User: The target is the ribonuclease P protein component: MKKENRLKKNLEIASIVNKRKRVVNNNYIIYYQKSETGKLRIAVSVSKKYGHAFERNKAKRRVRNIMREYVGTIKNYDLVIVVKNVAKEKEYNELKKEIQFLIKIILNKEDGGKNEKQKNS
The starting nanobody, numbered sequentially like the target, is: QVQLVESGGGLVQPGGSLRLSCAASGFTFSDHAMNWYRQVPGQGLEWVTSIETDGSTYYADSVKGRFTVSRDNPKSTVSLQMNSLKPEDTGVYYCMALILDSEELQHWGQGTQVTVSS

Folding the sequences together gives this model.
């Protein structure tokens, strides 16, 4: 993922996490917020208890690779994606489906009521 | 183990000043931004100010021009100078570190009480 799609600033990450809007499944927690950047931006969190540095970096790379397909199609979202320790034991395709499912939930919650246009407008 | 300990709270009259301090340990302090939050009675938790690793500072509109955040990396401390205090500033002040490679993302101190009253 390009640097422009990475969420780096502490203030921005802390604001997202503190508002506690999130979706959860067995392998991931995704905190989310609408933004006005015109982009998808993500931060990936992997605890030191997950494993060694190379294992944590692999987990981050898998999330970033899964999210790459959304960079051109999802805009104005900031996401903090937390990898649970159990994800270490799972196949890439299972993890991909779980992230895709959570993203679908987020989009339905934030855009589902806003996608309809009134006939009069 | 990440530990944050706030100090410097107290009772002060409107227009007065206080300086809060937060001592940090259990992580590489210079690699992390530090944040101040407050719990105002009846209003939930409110962000007050942040200081980034490069020294850049950010403030809530309600405290701009009155509060100054600073950090001392060799001492692993972040400080909050509060001037021109108002009754609305009364609350428990917490420092917070966001640490993305820890089991918990947000690490909070115990808080220090600030009371602004005549």
């Amino acid at each position: 993922m390009k640097k422009e799609n990475r969420l780096k600033k502490n203030l921005e990450i802390a604001s997202i996490v503190n508002k506690r809007k999130r979706v959860v499944n067995n392998n991931y927690i995704i905190y989310y917020q609408k933004s006005e950047t015109g982009k998808l931006r993500i931060a990936v969190s992997v605890s030191k208890k997950y494993g060694h540095a190379f294992e944590r970096n692999k987990a981050k790379r898998r999330v970033r690779n899964i999210m790459r397909e959304y960079v051109g199609t999802i805009k104005n979202y900031d996401l903090v994606i937390v990898v649970k320790n159990v994800a270490k034991e799972k196949e890439y395709n299972e993890l991909k489906k779980e992230i895709q499912f959570l993203i679908k939930i987020i989009l339905n919650k934030e855009d589902g009521g806003k996608n309809e246009k009134q006939k009069n407008s | 183990q990440v530990q944050l300990v706030e100090s410097g709270g107290g009772l002060v009259q409107p227009g007065g000043s206080l300086r809060l301090s937060c001592a940090a340990s259990g992580f590489t302090f210079s690699d992390h931004a530090m944040n101040w939050y407050r719990q105002v009675p009846g209003q939930g938790l409110e962000w007050v100010t942040s200081i980034e690793t490069d020294g850049s500072t950010y403030y809530a509109d309600s405290v701009k021009g009155r509060f100054t955040v600073s950090r001392d990396n060799p001492k692993s401390t972040v400080s909050l100078q509060m001037n021109s205090l108002k009754p609305e500033d009364t609350g428990v002040y917490y420092c917070m570190a966001l640490i993305l490679d820890s089991e918990e993302l947000q690490h909070w101190g115990q808080g220090t009480q600030v009371t602004v009253s005549s």

Reply: All structures and binding effects here are computed rather than measured, and may be mistaken.

User: The binder's Gln106, in CDR3, rests against target Val17. Is the predicted effect of Gln106Asn on affinity positive, negative, or null?

Reply: Null. The shorter amide keeps that contact and adds a hydrogen bond to target Asn18, without evident benefit. The starting sequence remains the working design.

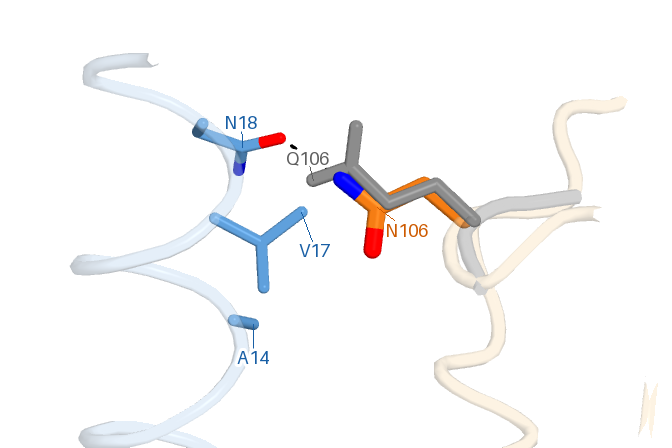
Gln106Asn beside target Ala14, Val17 and Asn18, with the old side chain gray, the new one orange and the target's residues blue. These views use one predicted model apiece and draw its polar contacts as dashes; a bond that most other predictions lack is treated as absent in the text.

User: Ser102 in CDR3 grazes target Ser47. Is Ser102Thr expected to be a help, a hindrance, or neither for binding?

Reply: Neither, really. Threonine makes the same marginal contact, so its extra methyl seems to add little. Serine stays.

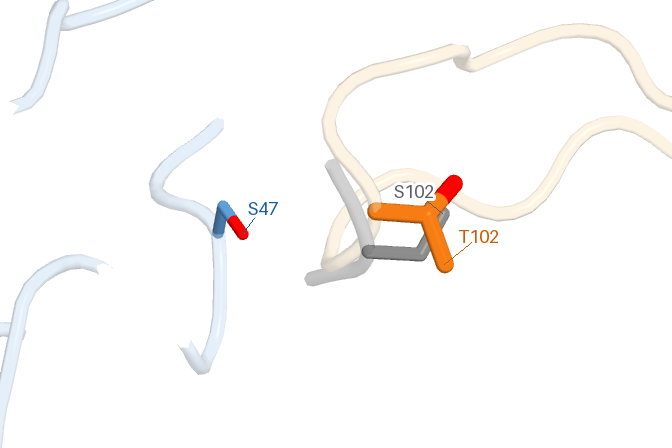
Ser102Thr beside target Ser47.

User: His32 in CDR1 has no stable contact with the target. Classify the modelled effect of His32Asn on affinity: enhancing, neutral, or detrimental?

Reply: Enhancing, and it joins the working design. Asn32 has no stable contact either. Binder Leu98 now meets target Asn10, but it also does in both neutral mutants, so the contacts don't explain the gain.

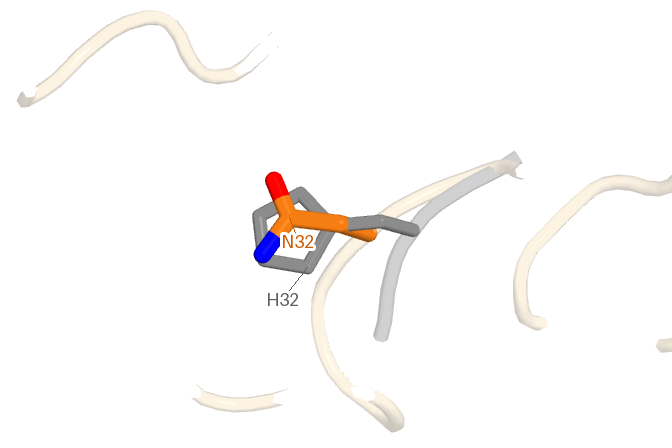
His32Asn, with no target residue near enough to draw.

User: Ser50 in CDR2 brushes target Leu11, and binder Ser102 brushes target Ser47. Binder Asp101 lies against target Lys48, forming a salt bridge and a backbone hydrogen bond. Is the predicted effect of combining Ser50Gly, Asp101Ser and Ser102Phe positive, negative, or null?

Reply: Strongly negative. No reliable binding pose emerges, and the blame can't be assigned to any one mutation. None is kept.

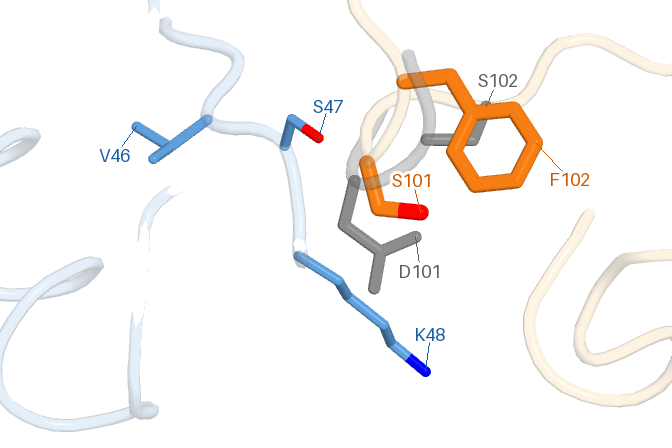
Asp101Ser and Ser102Phe beside target Val46, Ser47 and Lys48.

User: Glu103 in CDR3 leans on target Lys49 and forms a salt bridge with it. What is your verdict on Glu103His: a help, a hindrance, or neither?

Reply: A severe hindrance in the prediction, which can no longer place the binder confidently. Losing a negative charge near the target's lysines may contribute, or histidine may suit the loop poorly. Glutamate stays.

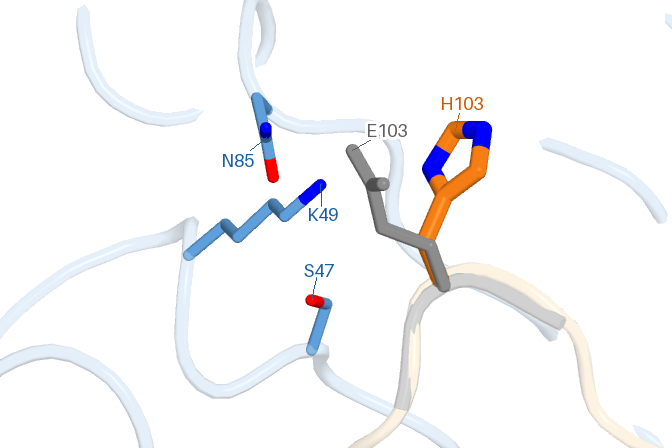
Glu103His beside target Ser47, Lys49 and Asn85.

User: Leu100 in CDR3 nestles against target Ile13 and Ser45, while its backbone hydrogen-bonds to Ser45 and Val46. Is Leu100Phe predicted to be enhancing, neutral, or detrimental?

Reply: Highly detrimental, with no dependable pose. The aromatic ring is probably too bulky to fit while those backbone bonds hold, so leucine stays.

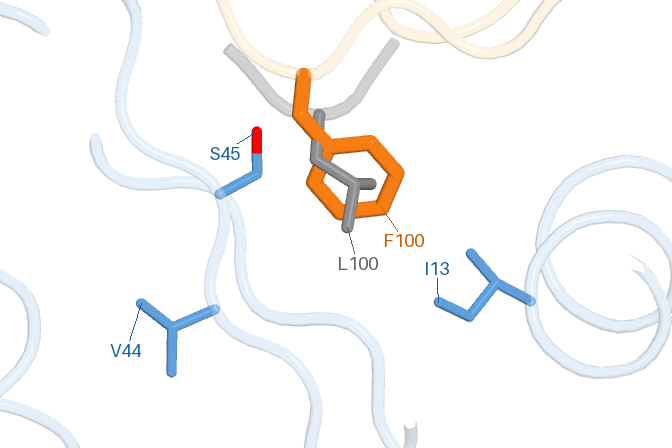
Leu100Phe beside target Ile13, Val44 and Ser45.

User: Leu98 in CDR3 touches target Asn10, Ile13 and Ala14. Is the computed effect of Leu98Pro on affinity positive, negative, or null?

Reply: Strongly negative, and the mutant is dropped. Its placement on the target is uncertain. Proline restricts the backbone and lacks an amide hydrogen, which may distort CDR3 where it meets the target's helix.

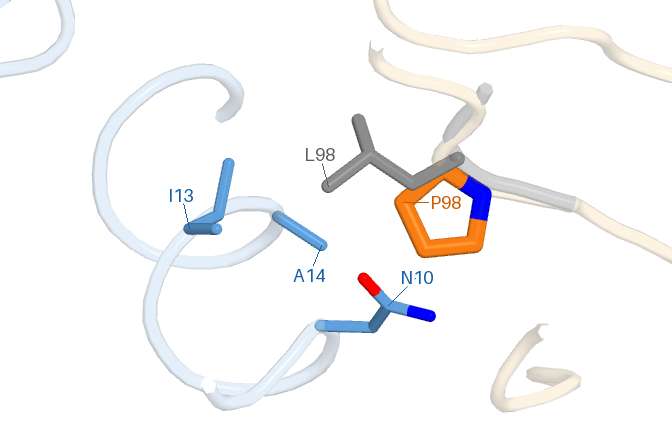
Leu98Pro beside target Asn10, Ile13 and Ala14.

User: Binder Leu98 sits on that helix, Leu100 on target Ile13 and Ser45, and Glu103 on target Lys49. Are Leu98Ser, Leu100Ser and Glu103Arg together a help, a hindrance, or neither?

Reply: A major predicted hindrance, leaving no credible pose. The serines remove hydrophobic surface and arginine brings positive charge toward a lysine. Any of these could be responsible, and none carries forward.

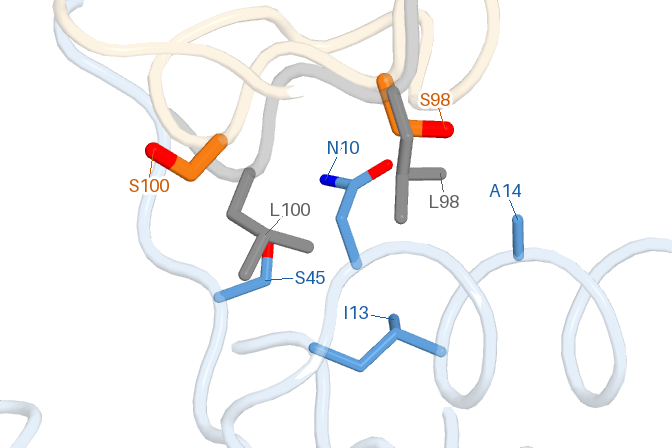
Leu98Ser and Leu100Ser overlaid on the earlier design's pose, beside target Asn10, Ile13, Ala14 and Ser45.

User: Ala33 in CDR1 presses against target Asn10. How would you classify Ala33Gly for modelled affinity: enhancing, neutral, or detrimental?

Reply: Greatly enhancing, so it enters the working design. Gly33 only skims Asn10, and binder Leu98 loses its contact with that residue. In CDR2, Glu52 now touches target Lys9 and Tyr58 hydrogen-bonds to it. Removing the methyl may let this face of the binder settle more comfortably around the start of the helix.

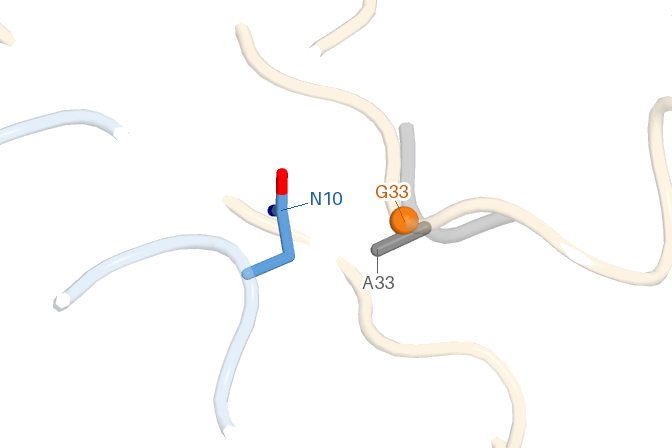
Ala33Gly beside target Asn10.

User: Asn35 in CDR1 hydrogen-bonds to target Asn10. In CDR3, Met96 grazes target Ala14, and Leu100 holds target Ile13, Ser45 and Val46. Is the expected effect of Asn35Ile, Met96Ile and Leu100Thr together positive, negative, or null?

Reply: Strongly negative, without a trustworthy pose, so all three are discarded. Isoleucine can't make the side-chain hydrogen bond of Asn35, and threonine offers less hydrophobic surface than leucine, but the causes can't be separated.

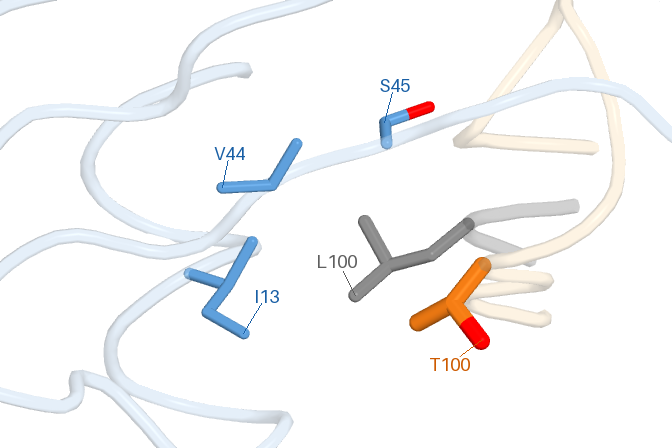
Leu100Thr overlaid on the earlier design's pose, beside target Ile13, Val44 and Ser45.

User: Binder Asp101 has its salt bridge, packing and backbone bond with target Lys48. Is Asp101Gly predicted to help binding, hinder it, or neither?

Reply: To hinder it, so aspartate stays. Gly101 keeps the backbone bond to Lys48 and gains one to target Ser45, but the packing and salt bridge vanish. Neighbouring Leu100 also loses its bonds to target Ser45 and Val46, suggesting that glycine's flexibility lets the loop slip.

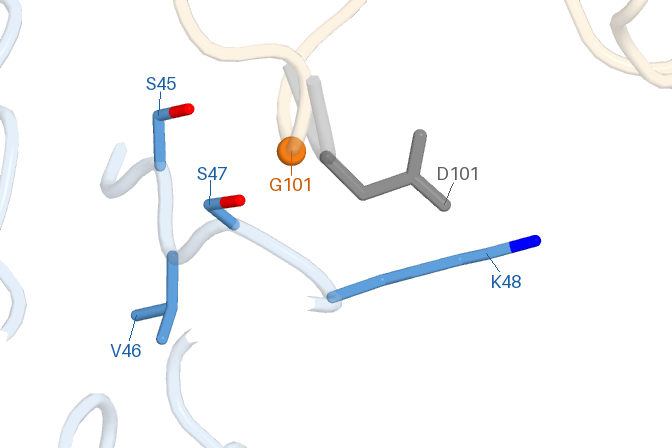
Asp101Gly beside target Ser45, Val46, Ser47 and Lys48.

User: In CDR3, Leu98 now touches target Ile13, Ala14 and Val17, Glu104 has no steady partner, and Leu105 meets target Val17 and Tyr31. Classify Leu98Val, Glu104Pro and Leu105Pro together: enhancing, neutral, or detrimental?

Reply: Enhancing, by prediction, and all three join the working design. Val98 keeps target Ile13 and Ala14, while Pro105 lies on target Val82. Binder Met96 now rests on target Ala14, binder Gln106 hydrogen-bonds to target Tyr31, and framework Trp108 reaches target Asn18. Binder Glu103 loses its hold on target Lys49, so that salt bridge appears dispensable here. The prolines may stiffen the loop in a useful shape, though no single mutation can be credited.

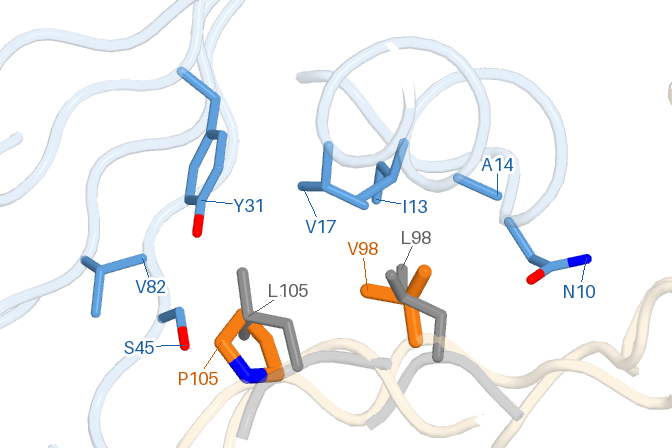
Leu98Val and Leu105Pro beside target Asn10, Ile13, Ala14, Val17, Tyr31, Ser45 and Val82.

User: Binder Leu100 still contacts target Ile13, Ser45 and Val46, Asp101 pairs with target Lys48, and Ser102 skims target Ser45 and Ser47. Is the computed effect of Leu100Val, Asp101Glu and Ser102Tyr together positive, negative, or null?

Reply: Strongly negative, and none is kept. Val100 retains the backbone bonds but no longer reaches Ile13, Glu101 touches Lys48 without a salt bridge, and binder Gln106 loses its bond to target Tyr31. Tyr102 adds contact with Lys48 and a backbone bond to Ser45. The lost Ile13 packing is a plausible cause, but it isn't isolated.

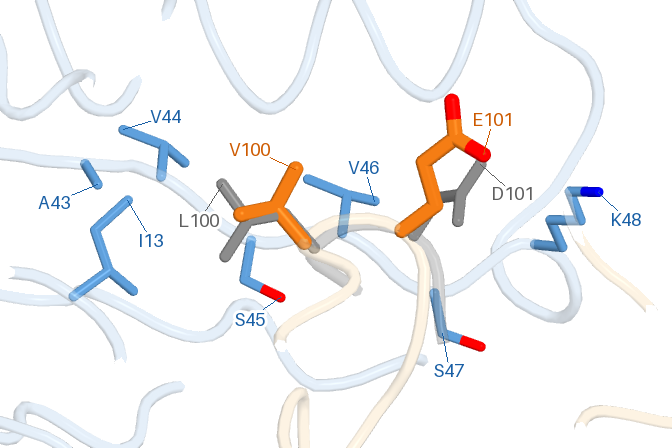
Leu100Val and Asp101Glu beside target Ile13 and the stretch from Ala43 to Lys48.

User: Binder Leu100 has those same contacts in the working design. With the prolines now in the loop, is Leu100Phe a help, a hindrance, or neither?

Reply: Again a large predicted hindrance, so leucine stays. Phe100 touches target Ile13, Val17, Ser45, Val80 and Val82, but its backbone bonds to Ser45 and Val46 are gone. The ring seems to gain hydrophobic contact at the cost of pulling the loop off the target's strand.

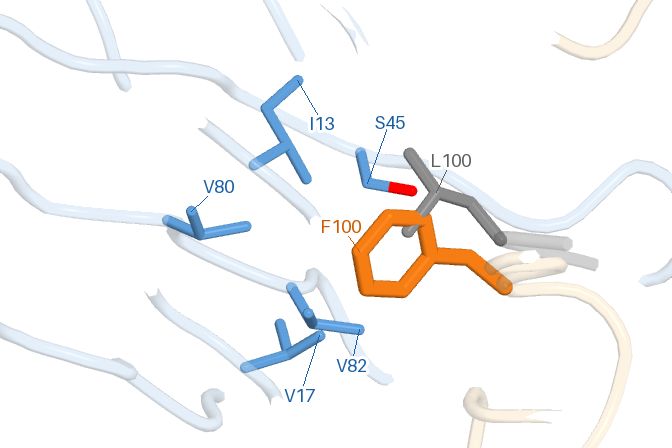
Leu100Phe, with the old binder overlaid on the new pose, beside target Ile13, Val17, Ser45, Val80 and Val82.

User: Gly33 in CDR1 lightly touches target Asn10. Is the modelled effect of Gly33Asn enhancing, neutral, or detrimental?

Reply: Highly detrimental, with no convincing pose, and glycine stays. Glycine outperforms both alanine and asparagine, which suggests there is very little room beside Asn10.

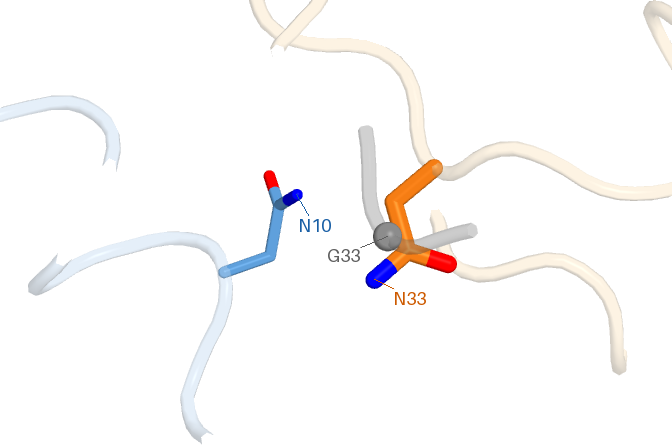
Gly33Asn beside target Asn10.

User: Binder Asp101 still packs against target Lys48, with its salt bridge and backbone bond. Is the predicted effect of Asp101Ser alone positive, negative, or null?

Reply: Null, so the working design keeps aspartate. Serine gives up the salt bridge but preserves the packing and backbone bond. Since glycine fares worse, having a small side chain probably matters more than having a charge.

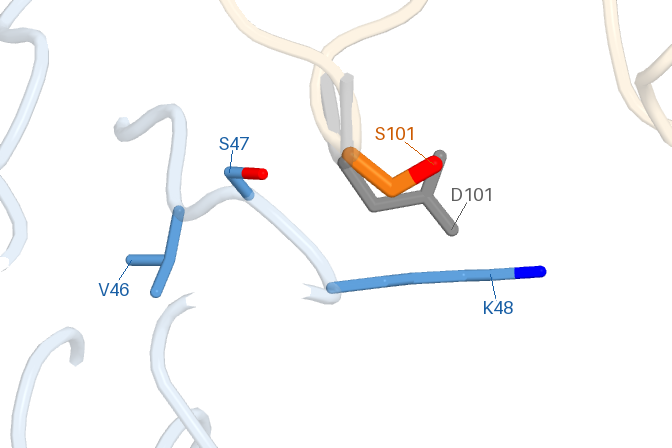
Asp101Ser beside target Val46, Ser47 and Lys48.

User: Which design is best overall, and what does this target want from a binder?

Reply: The best carries His32Asn, Ala33Gly, Leu98Val, Glu104Pro and Leu105Pro: QVQLVESGGGLVQPGGSLRLSCAASGFTFSDNGMNWYRQVPGQGLEWVTSIETDGSTYYADSVKGRFTVSRDNPKSTVSLQMNSLKPEDTGVYYCMAVILDSEPPQHWGQGTQVTVSS

It is predicted to bind far better than the starting design, with a confidently modelled interface.

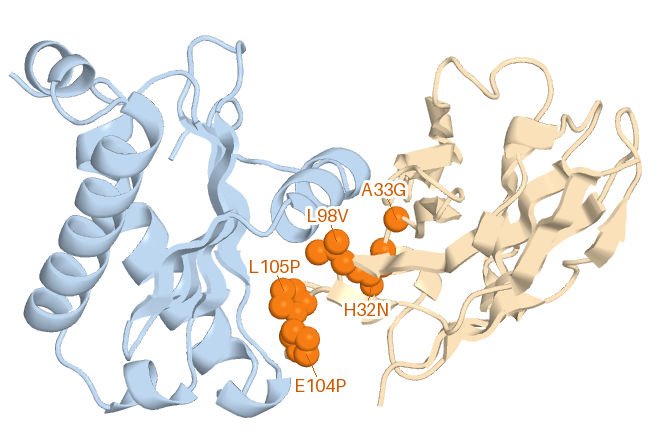
The final complex, with the target pale blue, the binder pale orange and the side chains that differ from the start as orange spheres.

The predictions favor a binder that grips both the target's helix from Asn10 to Asn18 and its stretch from Ser45 to Lys48. At the start of the helix, binder Asn35 and Glu52 supply hydrogen bonds, aromatic Trp47 and Tyr58 cover target Leu11, and glycine at binder position 33 appears to make room. Asparagine is preferred to histidine at 32, for unclear reasons. Farther along, the binder's hydrophobic Met96 and Val98 cover target Ala14 and Ile13, its Gln106 meets target Val17 and Tyr31, and its Tyr37 and Trp108 meet target Asn18.

Along the second stretch, they favor leucine at binder position 100, which reaches target Ile13 while keeping its backbone bonds, and aspartate or serine at 101. Prolines at 104 and 105 are favored as a set with Val98.

They argue against a side chain at 33, proline at 98, phenylalanine at 100, glycine at 101 and histidine in place of Glu103. Smaller residues at 100 and arginine at 103 also fare badly, though only tried alongside other mutations. Extra contact seems a poor trade when it costs the loop its backbone hydrogen bonds.